How does a small protein grip a helical surface where greasy leucines and methionines lie among charged side chains? It has to cover the nonpolar atoms without stranding a charge away from water. Our target is a Nif11 domain-containing protein from Desulfovibrionaceae, and our binder is an 85-residue minibinder.

Target sequence: MPMAHVRPFLKQILTDKTFRDKLISTSNAADRAEVLAKYGYEFSDTEFEEGYNATLVGLQFEDDANRLKEFKLMWDMLRRL

Starting binder: NNYFNASLLFGNGKEILVKTIEKDGKPAIRITIDLDPKEVEKLLKKKGVSLDEFYEIDRDYAKEQGFKAVIVEYSDGKEVIIEIN

Folding the sequences together gives this model.
Amino acid sequence: MPMAHVRPFLKQILTDKTFRDKLISTSNAADRAEVLAKYGYEFSDTEFEEGYNATLVGLQFEDDANRLKEFKLMWDMLRRL
Amino acid sequence: NNYFNASLLFGNGKEILVKTIEKDGKPAIRITIDLDPKEVEKLLKKKGVSLDEFYEIDRDYAKEQGFKAVIVEYSDGKEVIIEIN
């Protein structure tokens, strides 16, 4: 289920700098989708939002939550701008 | 320093840094953009977004995540501070 992709996606964002840099360097939705698909990820905007919130609530350390919130802001900019 | 470095939507290889900080004892988020406000506005216009809309987008997301301010820093030293009440 594509929602099940969101938690491992976010974990890879937090732990894999190469993946993170490749994804946030994309300049359009098609290139981002290609990166996601290459790494085995697929999810809708709704699935991402739900998975993000669930992941955030489950985090144990404030630093991890802050890194995820920083990414979320960047992600929302990438998708909408 | 464990924050994300990003070339955001602009596609020109310039970095945007997003970092959680503390401002006046409250959680805040800082967005550091390696462009001046005029350059950013020009690039946003290509996406149909005004600079004011950019600030409102930042404010709304920061508020949703519980931050009390957004600080946007530009390459020319200008700083825009958006307080979230």
């Amino acid at each position: 289920m594509p929602m099940a992709h969101v938690r491992p996606f976010l974990k890879q964002i937090l732990t894999d700098k190469t993946f993170r840099d490749k994804l946030i360097s994309t300049s359009n939705a098609a290139d981002r989708a290609e990166v996601l698909a290459k790494y085995g990820y697929e999810f809708s905007d709704t699935e991402f939002e739900e998975g993000y919130n669930a992941t955030l609530v489950g985090l144990q350390f404030e630093d991890d939550a802050n890194r995820l919130k920083e990414f979320k802001l960047m992600w929302d900019m990438l998708r909408r701008l | 320093n464990n924050y994300f470095n990003a070339s955001l939507l602009f596609g020109n290889g310039k970095e945007i840094l997003v970092k959680t900080i503390e401002k006046d004892g409250k959680p805040a988020i800082r967005i550091t953009i390696d462009l001046d406000p005029k350059e950013v506005e020009k690039l946003l216009k290509k996406k149909g977004v005004s600079l004011d809309e950019f600030y409102e987008i930042d404010r709304d997301y920061a508020k949703e995540q519980g931050f009390k301010a957004v600080i946007v820093e530009y390459s020319d030293g200008k700083e825009v501070i958006i307080e979230i009440n």

Every structure and binding effect here is computed, however plausible, and none is measured. Mutations are always in the binder, and the residues they touch are the target's. Each candidate is built on, and compared with, the best design so far.

We begin with L43A in the first helix, where leucine has no steady contact, and D58I in the second, where aspartate grazes target L73 and M77. Should this pair be avoided?

Prediction: No, it boosts binding, and both mutations carry forward. Neither new residue holds a steady contact, but binder L44 and I57 now meet target L81, and binder D60 forms a salt bridge with R80. The benefit may be indirect, through how the helices settle.

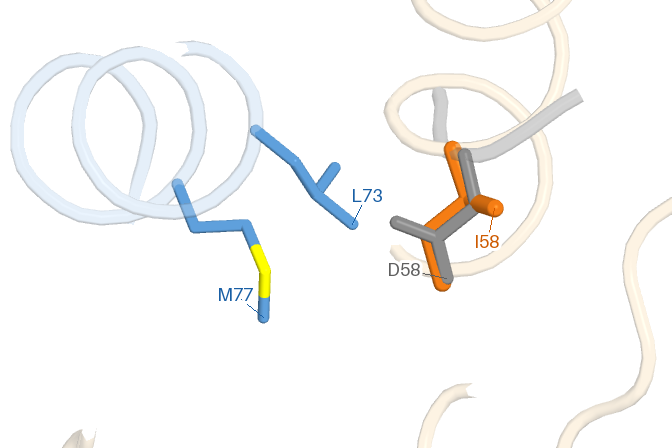
D58I beside target L73 and M77, with the old side chain gray, the new one orange and target residues blue. Here and below, any dashes link polar atoms that lie close in one sampled model; some don't hold up in repeat predictions, and the text doesn't count them.

F4D and K19I alter neighboring strands, where F4 brushes target E70 and F71 and K19 brushes E70. Do they raise predicted binding?

Prediction: They don't; they lower it sharply, and no reliable pose emerges. Trading an aromatic ring for an acid near E70 may be costly.

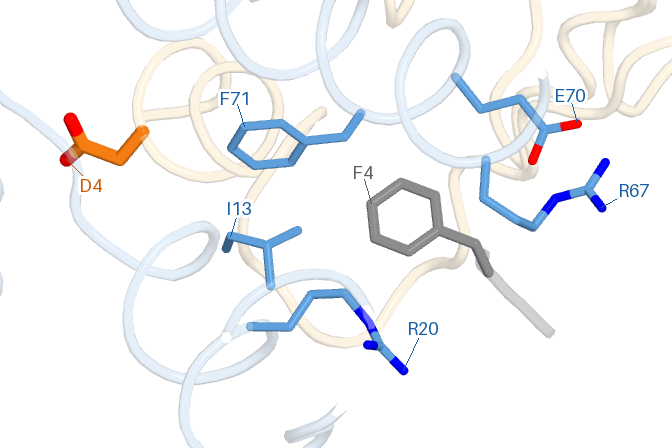
F4D with target R20, E70 and F71.

Loop residue A6 has no steady contact, while I29, on the third strand, just reaches target L73. Is the A6Q, I29L variant predicted to bind more strongly?

Prediction: No, it appears far weaker, with no dependable placement. Such light contacts offer little explanation.

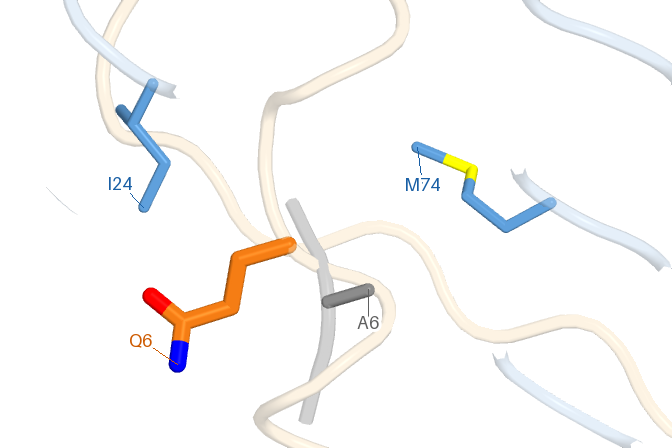
A6Q with target I24 and M74.

Take I16M with K47I. Strand residue I16 skims target M74 and M77, and helical K47 rests on L81. Should we expect a stronger binder or a weaker one?

Prediction: A weaker one. Binder M16 packs against both methionines and I47 keeps L81, but the bridge from binder D60 to R80 disappears, perhaps outweighing the added packing.

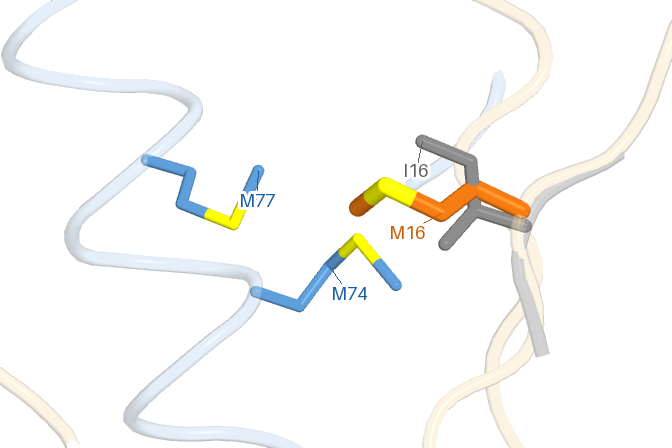
I16M with target M74 and M77.

Next come S7Y, I57G and F67E. Loop residue S7 has no lasting contact, helical I57 lies against target R80 and L81, and loop residue F67 against K69. Should we avoid this combination?

Prediction: Yes, binding drops steeply, and the pose is uncertain. Glycine removes a packing side chain and may loosen the helix, though any of the three could contribute.

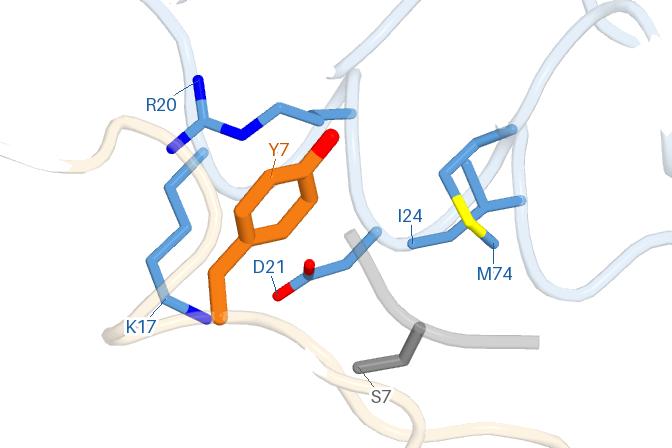
S7Y with target R20, D21 and I24.

A6R and K19L replace an alanine without steady contacts and a lysine that grazes target E70. Say whether they raise modelled binding.

Prediction: They don't; it falls greatly, leaving no credible pose. Position 6 may tolerate larger residues poorly, but K19L clouds that reading.

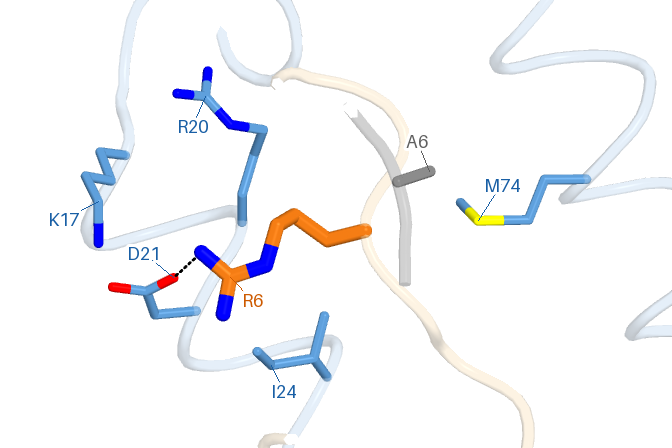
A6R with target R20, D21 and I24.

Now A6L accompanies V18D. The alanine has no regular partner, whereas V18, on the second strand, presses on target E70 and L73. Is stronger binding predicted?

Prediction: No, it appears much weaker, and the binder cannot be placed with confidence. Aspartate would put a charge against a leucine and beside another acid, a likely penalty.

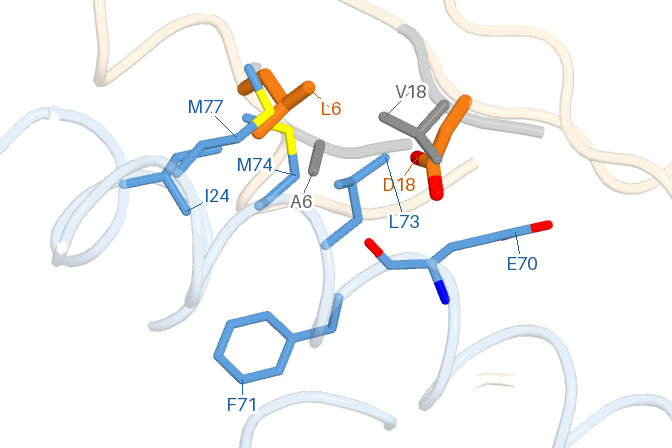
V18D and A6L with target I24, E70, L73 and M74.

V18H and K19R change that same valine, against target E70 and L73, and the lysine at the edge of E70. Which do we expect, a stronger binder or a weaker one?

Prediction: A far weaker one, without a trustworthy pose. Arginine preserves the charge, so suspicion falls on histidine, which is bulkier and more polar than valine.

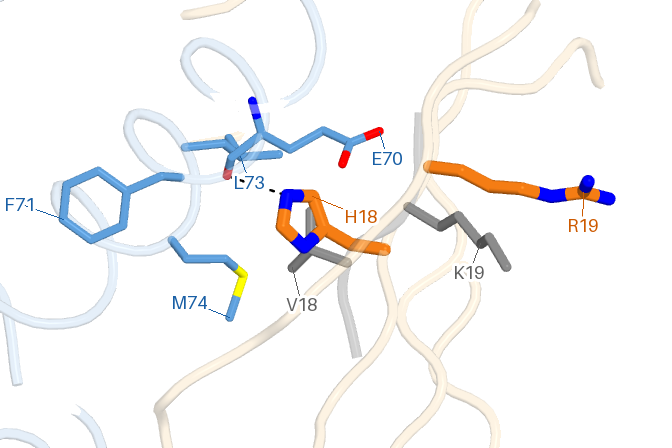
V18H and K19R with target E70, L73 and M74.

Consider F4G, L44M and F67L. Binder F4 lightly touches target E70 and F71, L44 sits on L81, and F67 on K69. Are these mutations best avoided?

Prediction: Yes, binding drops heavily, and no convincing complex forms. Losing both aromatic rings probably removes useful nonpolar surface.

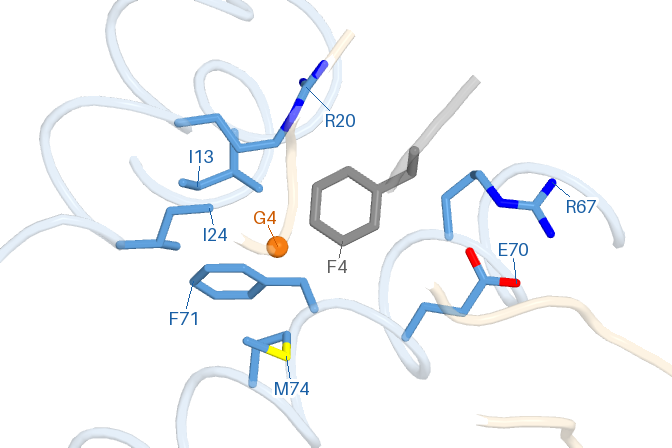
F4G with target I24, E70, F71 and M74.

A6L returns, now with K47L. The alanine lacks a steady contact, and the lysine leans on target L81. Does predicted binding rise?

Prediction: It doesn't; it falls a long way. Binder L6 reaches M74 and L47 retains L81, yet binder D60 loses R80, as it does in the K47I candidate. Extra hydrophobic contact seems insufficient.

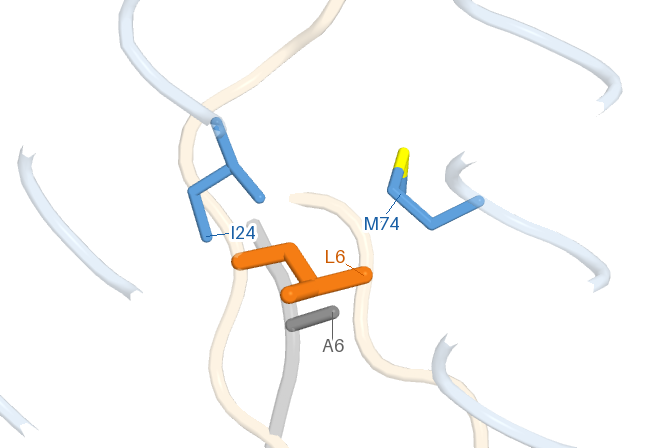
A6L with target I24 and M74.

Y3R changes a strand residue with no steady contact, and F67D the ring lying on target K69. Is this variant predicted to bind more strongly?

Prediction: No, it appears weaker. Neither new residue finds a steady partner, and binder L44 leaves L81. The ring presumably serves K69 by packing, which an opposite charge does not replace.

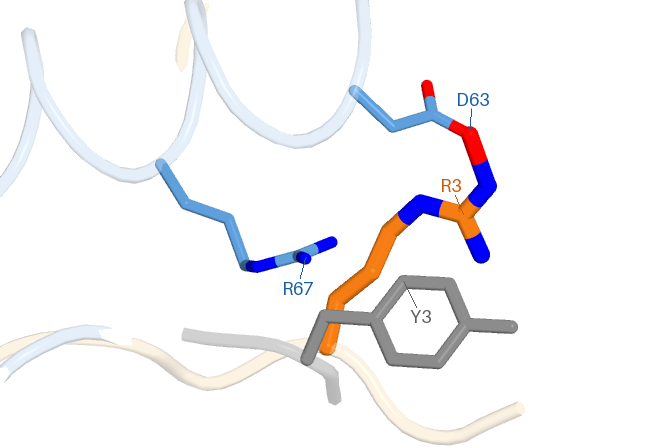
Y3R with target D63 and R67.

K19A and K47L remove two lysines, one skimming target E70 and the other resting on L81. Stronger or weaker, by calculation?

Prediction: Weaker. Binder A19 still skims E70, but L47 only grazes L81. Although binder L9 gains L78, binder L44 loses L81 and Q65 loses its packing on Y52, suggesting a subtly shifted fit.

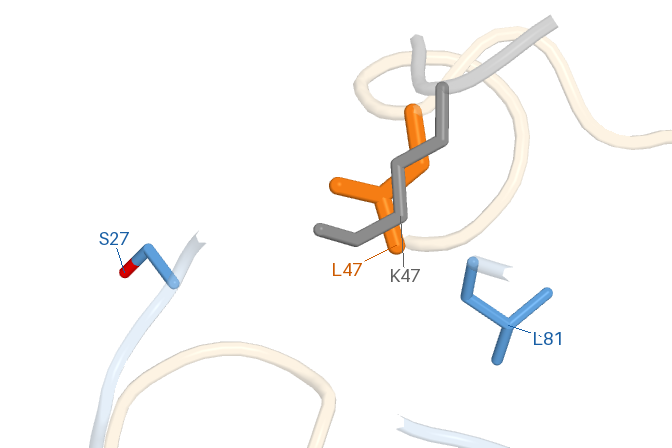
K47L with target S27 and L81.

F4M and F67A replace the ring brushing target E70 and F71 and the ring against K69. Should they be avoided?

Prediction: Yes, binding drops sharply, with no reliable pose. Every candidate altering either phenylalanine has fared worse, hinting that ring shape matters, though none changes one alone.

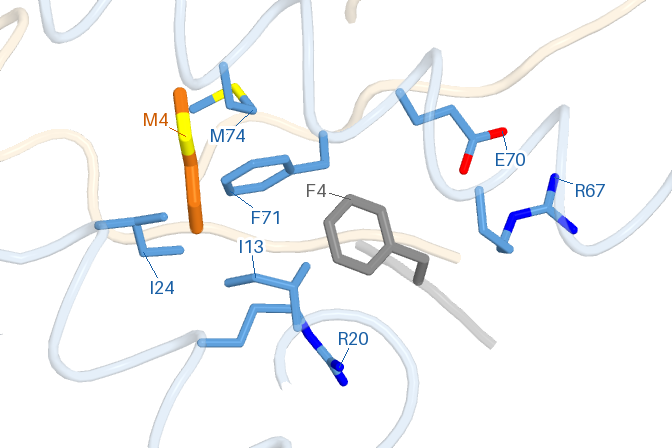
F4M with target I24, E70, F71 and M74.

Now take A6Y, L44E and Y61W. A6 has no steady partner, and L44 meets target L81. Helical Y61 hydrogen-bonds to the backbone of K69 and lies against K72 and L73. Say whether modelled binding rises.

Prediction: It doesn't; it falls greatly. Binder Y6 spreads across R20, I24, E70, F71 and M74, but W61 retains only L73. Binder E44, V49 and I57 all lose L81, and F54 loses M77. Filling one side may pry the other away.

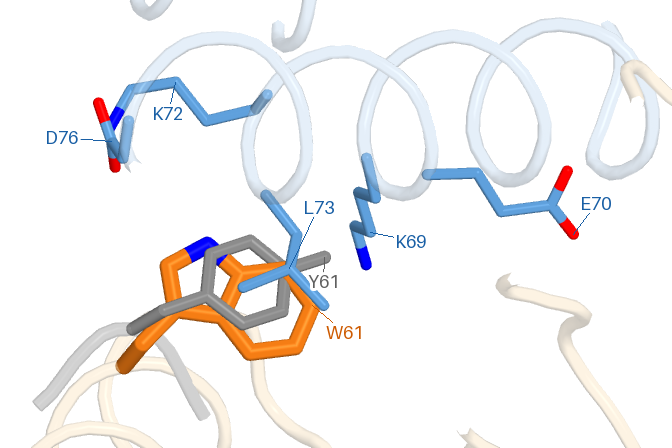
Y61W with target K69, K72 and L73.

S7R and L8S sit together in a loop, where S7 has no steady contact and L8 packs against target L78. Is this variant predicted to bind more strongly?

Prediction: Yes, it appears far stronger, and both mutations are kept. Binder S8 hydrogen-bonds to the backbone of I24 and rests on S25, R7 grazes S25, and binder L9 takes over L78. The smaller residue at position 8 may let the loop settle against the target's backbone.

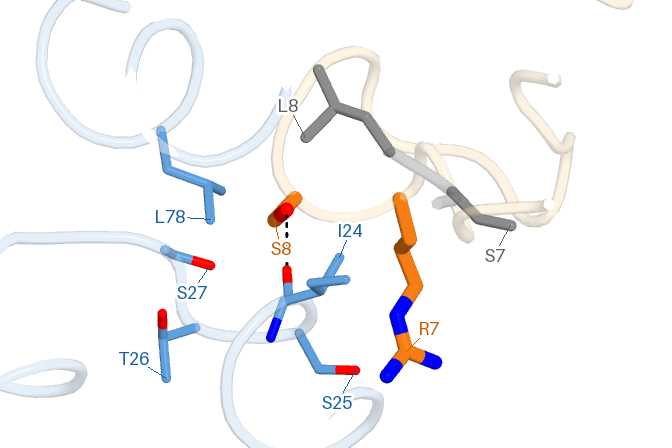
L8S and S7R with target I24, S25 and L78.

I57Y and Y61F alter the second helix, where I57 contacts target R80 and L81, and Y61 bonds to the K69 backbone while covering K72 and L73. Do we expect a stronger binder or a weaker one?

Prediction: A much weaker one, with an uncertain pose. Phenylalanine lacks the hydroxyl for that hydrogen bond, and tyrosine may crowd position 57.

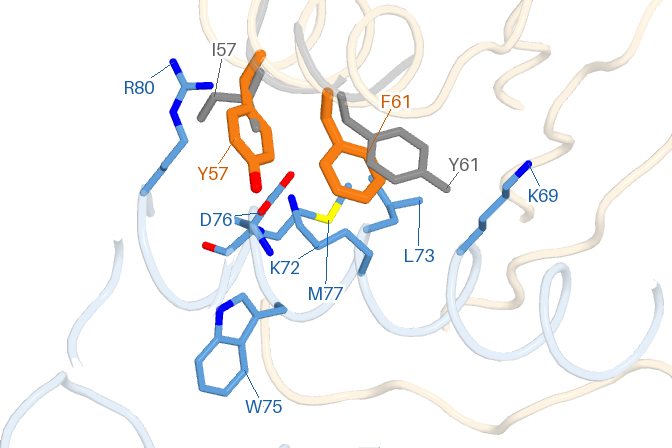
Y61F and I57Y with target K69, L73 and R80.

I16M, T20S and I31L are conservative strand mutations. I16 brushes target M74, I31 meets L73, and T20 packs against and hydrogen-bonds to N66 and E70. Should this set be avoided?

Prediction: Yes, binding drops steeply. Binder M16 packs on M74 and L31 keeps L73. S20 retains its packing and a backbone bond to E70 but loses the other hydrogen bonds, while binder F4 shifts from I24 and M74 toward I13 and R20. Threonine's methyl group may help aim its hydroxyl.

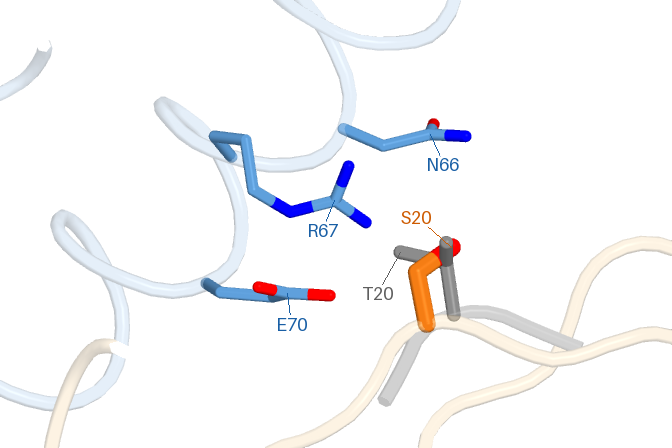
T20S with target N66, R67 and E70.

Consider S8G, E53K and I57E. S8 bonds to the backbone of target I24 and touches S25. In the second helix, E53 has no steady partner and I57 lies on R80 and L81. Do they raise predicted binding?

Prediction: They do, and all three are kept. Binder G8 bonds backbone to backbone with I24, K53 grazes L81, and E57 packs on M77, R80 and L81 while forming a salt bridge with R80. Binder N5 gains hydrogen bonds to D21 and S25. These gains probably outweigh the packing lost by binder L9 and L44, though the credit cannot be divided.

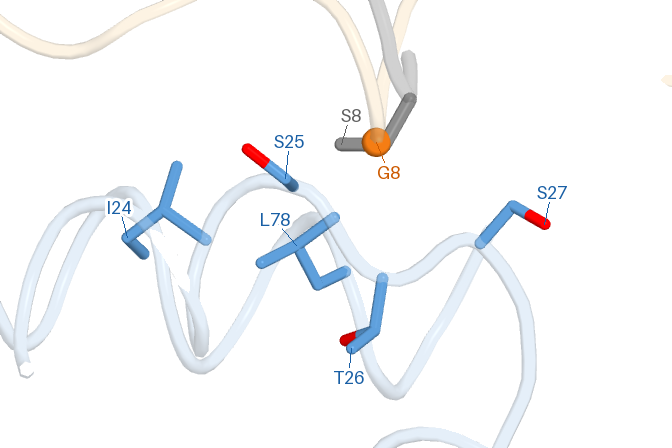
S8G with target I24, S25 and L78.

G8R and V18R replace the glycine bonded to target I24 and the valine against E70, L73 and M74. Is stronger binding predicted?

Prediction: No, it appears far weaker, and no dependable pose remains. Arginine may be too large for the loop and, like aspartate and histidine, too polar for position 18.

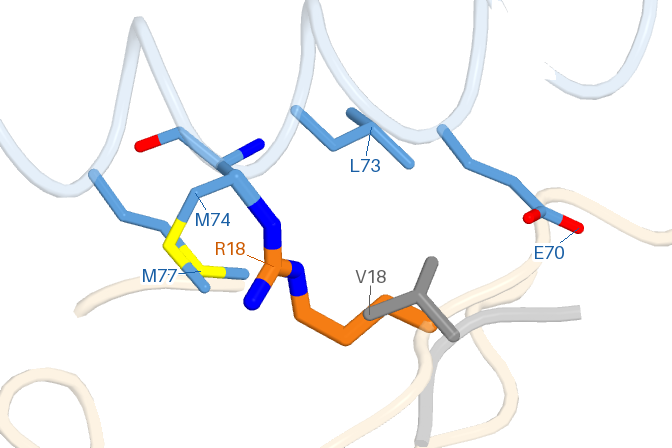
V18R with target E70, L73 and M74.

The best design overall therefore carries S7R, L8G (by way of serine), L43A, E53K, I57E and D58I. It is predicted to bind far better than the starting binder, with a confidently modelled interface.

Final binder: NNYFNARGLFGNGKEILVKTIEKDGKPAIRITIDLDPKEVEKALKKKGVSLDKFYEEIRDYAKEQGFKAVIVEYSDGKEVIIEIN

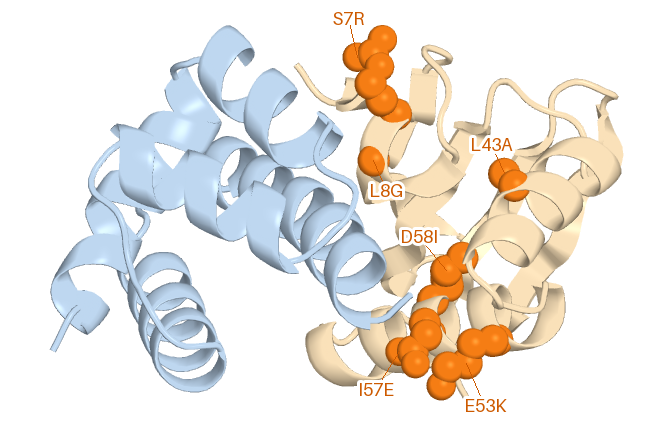
The final complex, with the target pale blue, the binder pale orange and side chains that differ from the start as orange spheres.

So what does this target want? The predictions favor a nonpolar center, with binder I16, V18, I29 and I31 covering target L73 and M74, and the ring of F4 lying among R20, I24, E70, F71 and M74. Binder V49 and F54 cover L81, and F67 rests on K69.

Around that center they favor well-placed polar groups: binder T20 bonding to target N66 and E70, Y61 to the K69 backbone, Q65 to Y52, and N5 to D21 and S25. Position 8 seems best kept small, to approach the backbone of I24, and glutamate at 57 offers both packing and a charge partner for R80.

They disfavor enlarging binder A6, putting polar or charged residues at 18, replacing F4, T20, Y61 or F67, and trading K19 or K47 for aliphatic residues. Because every candidate combines mutations, these are patterns across candidates, and no single mutation's effect is isolated.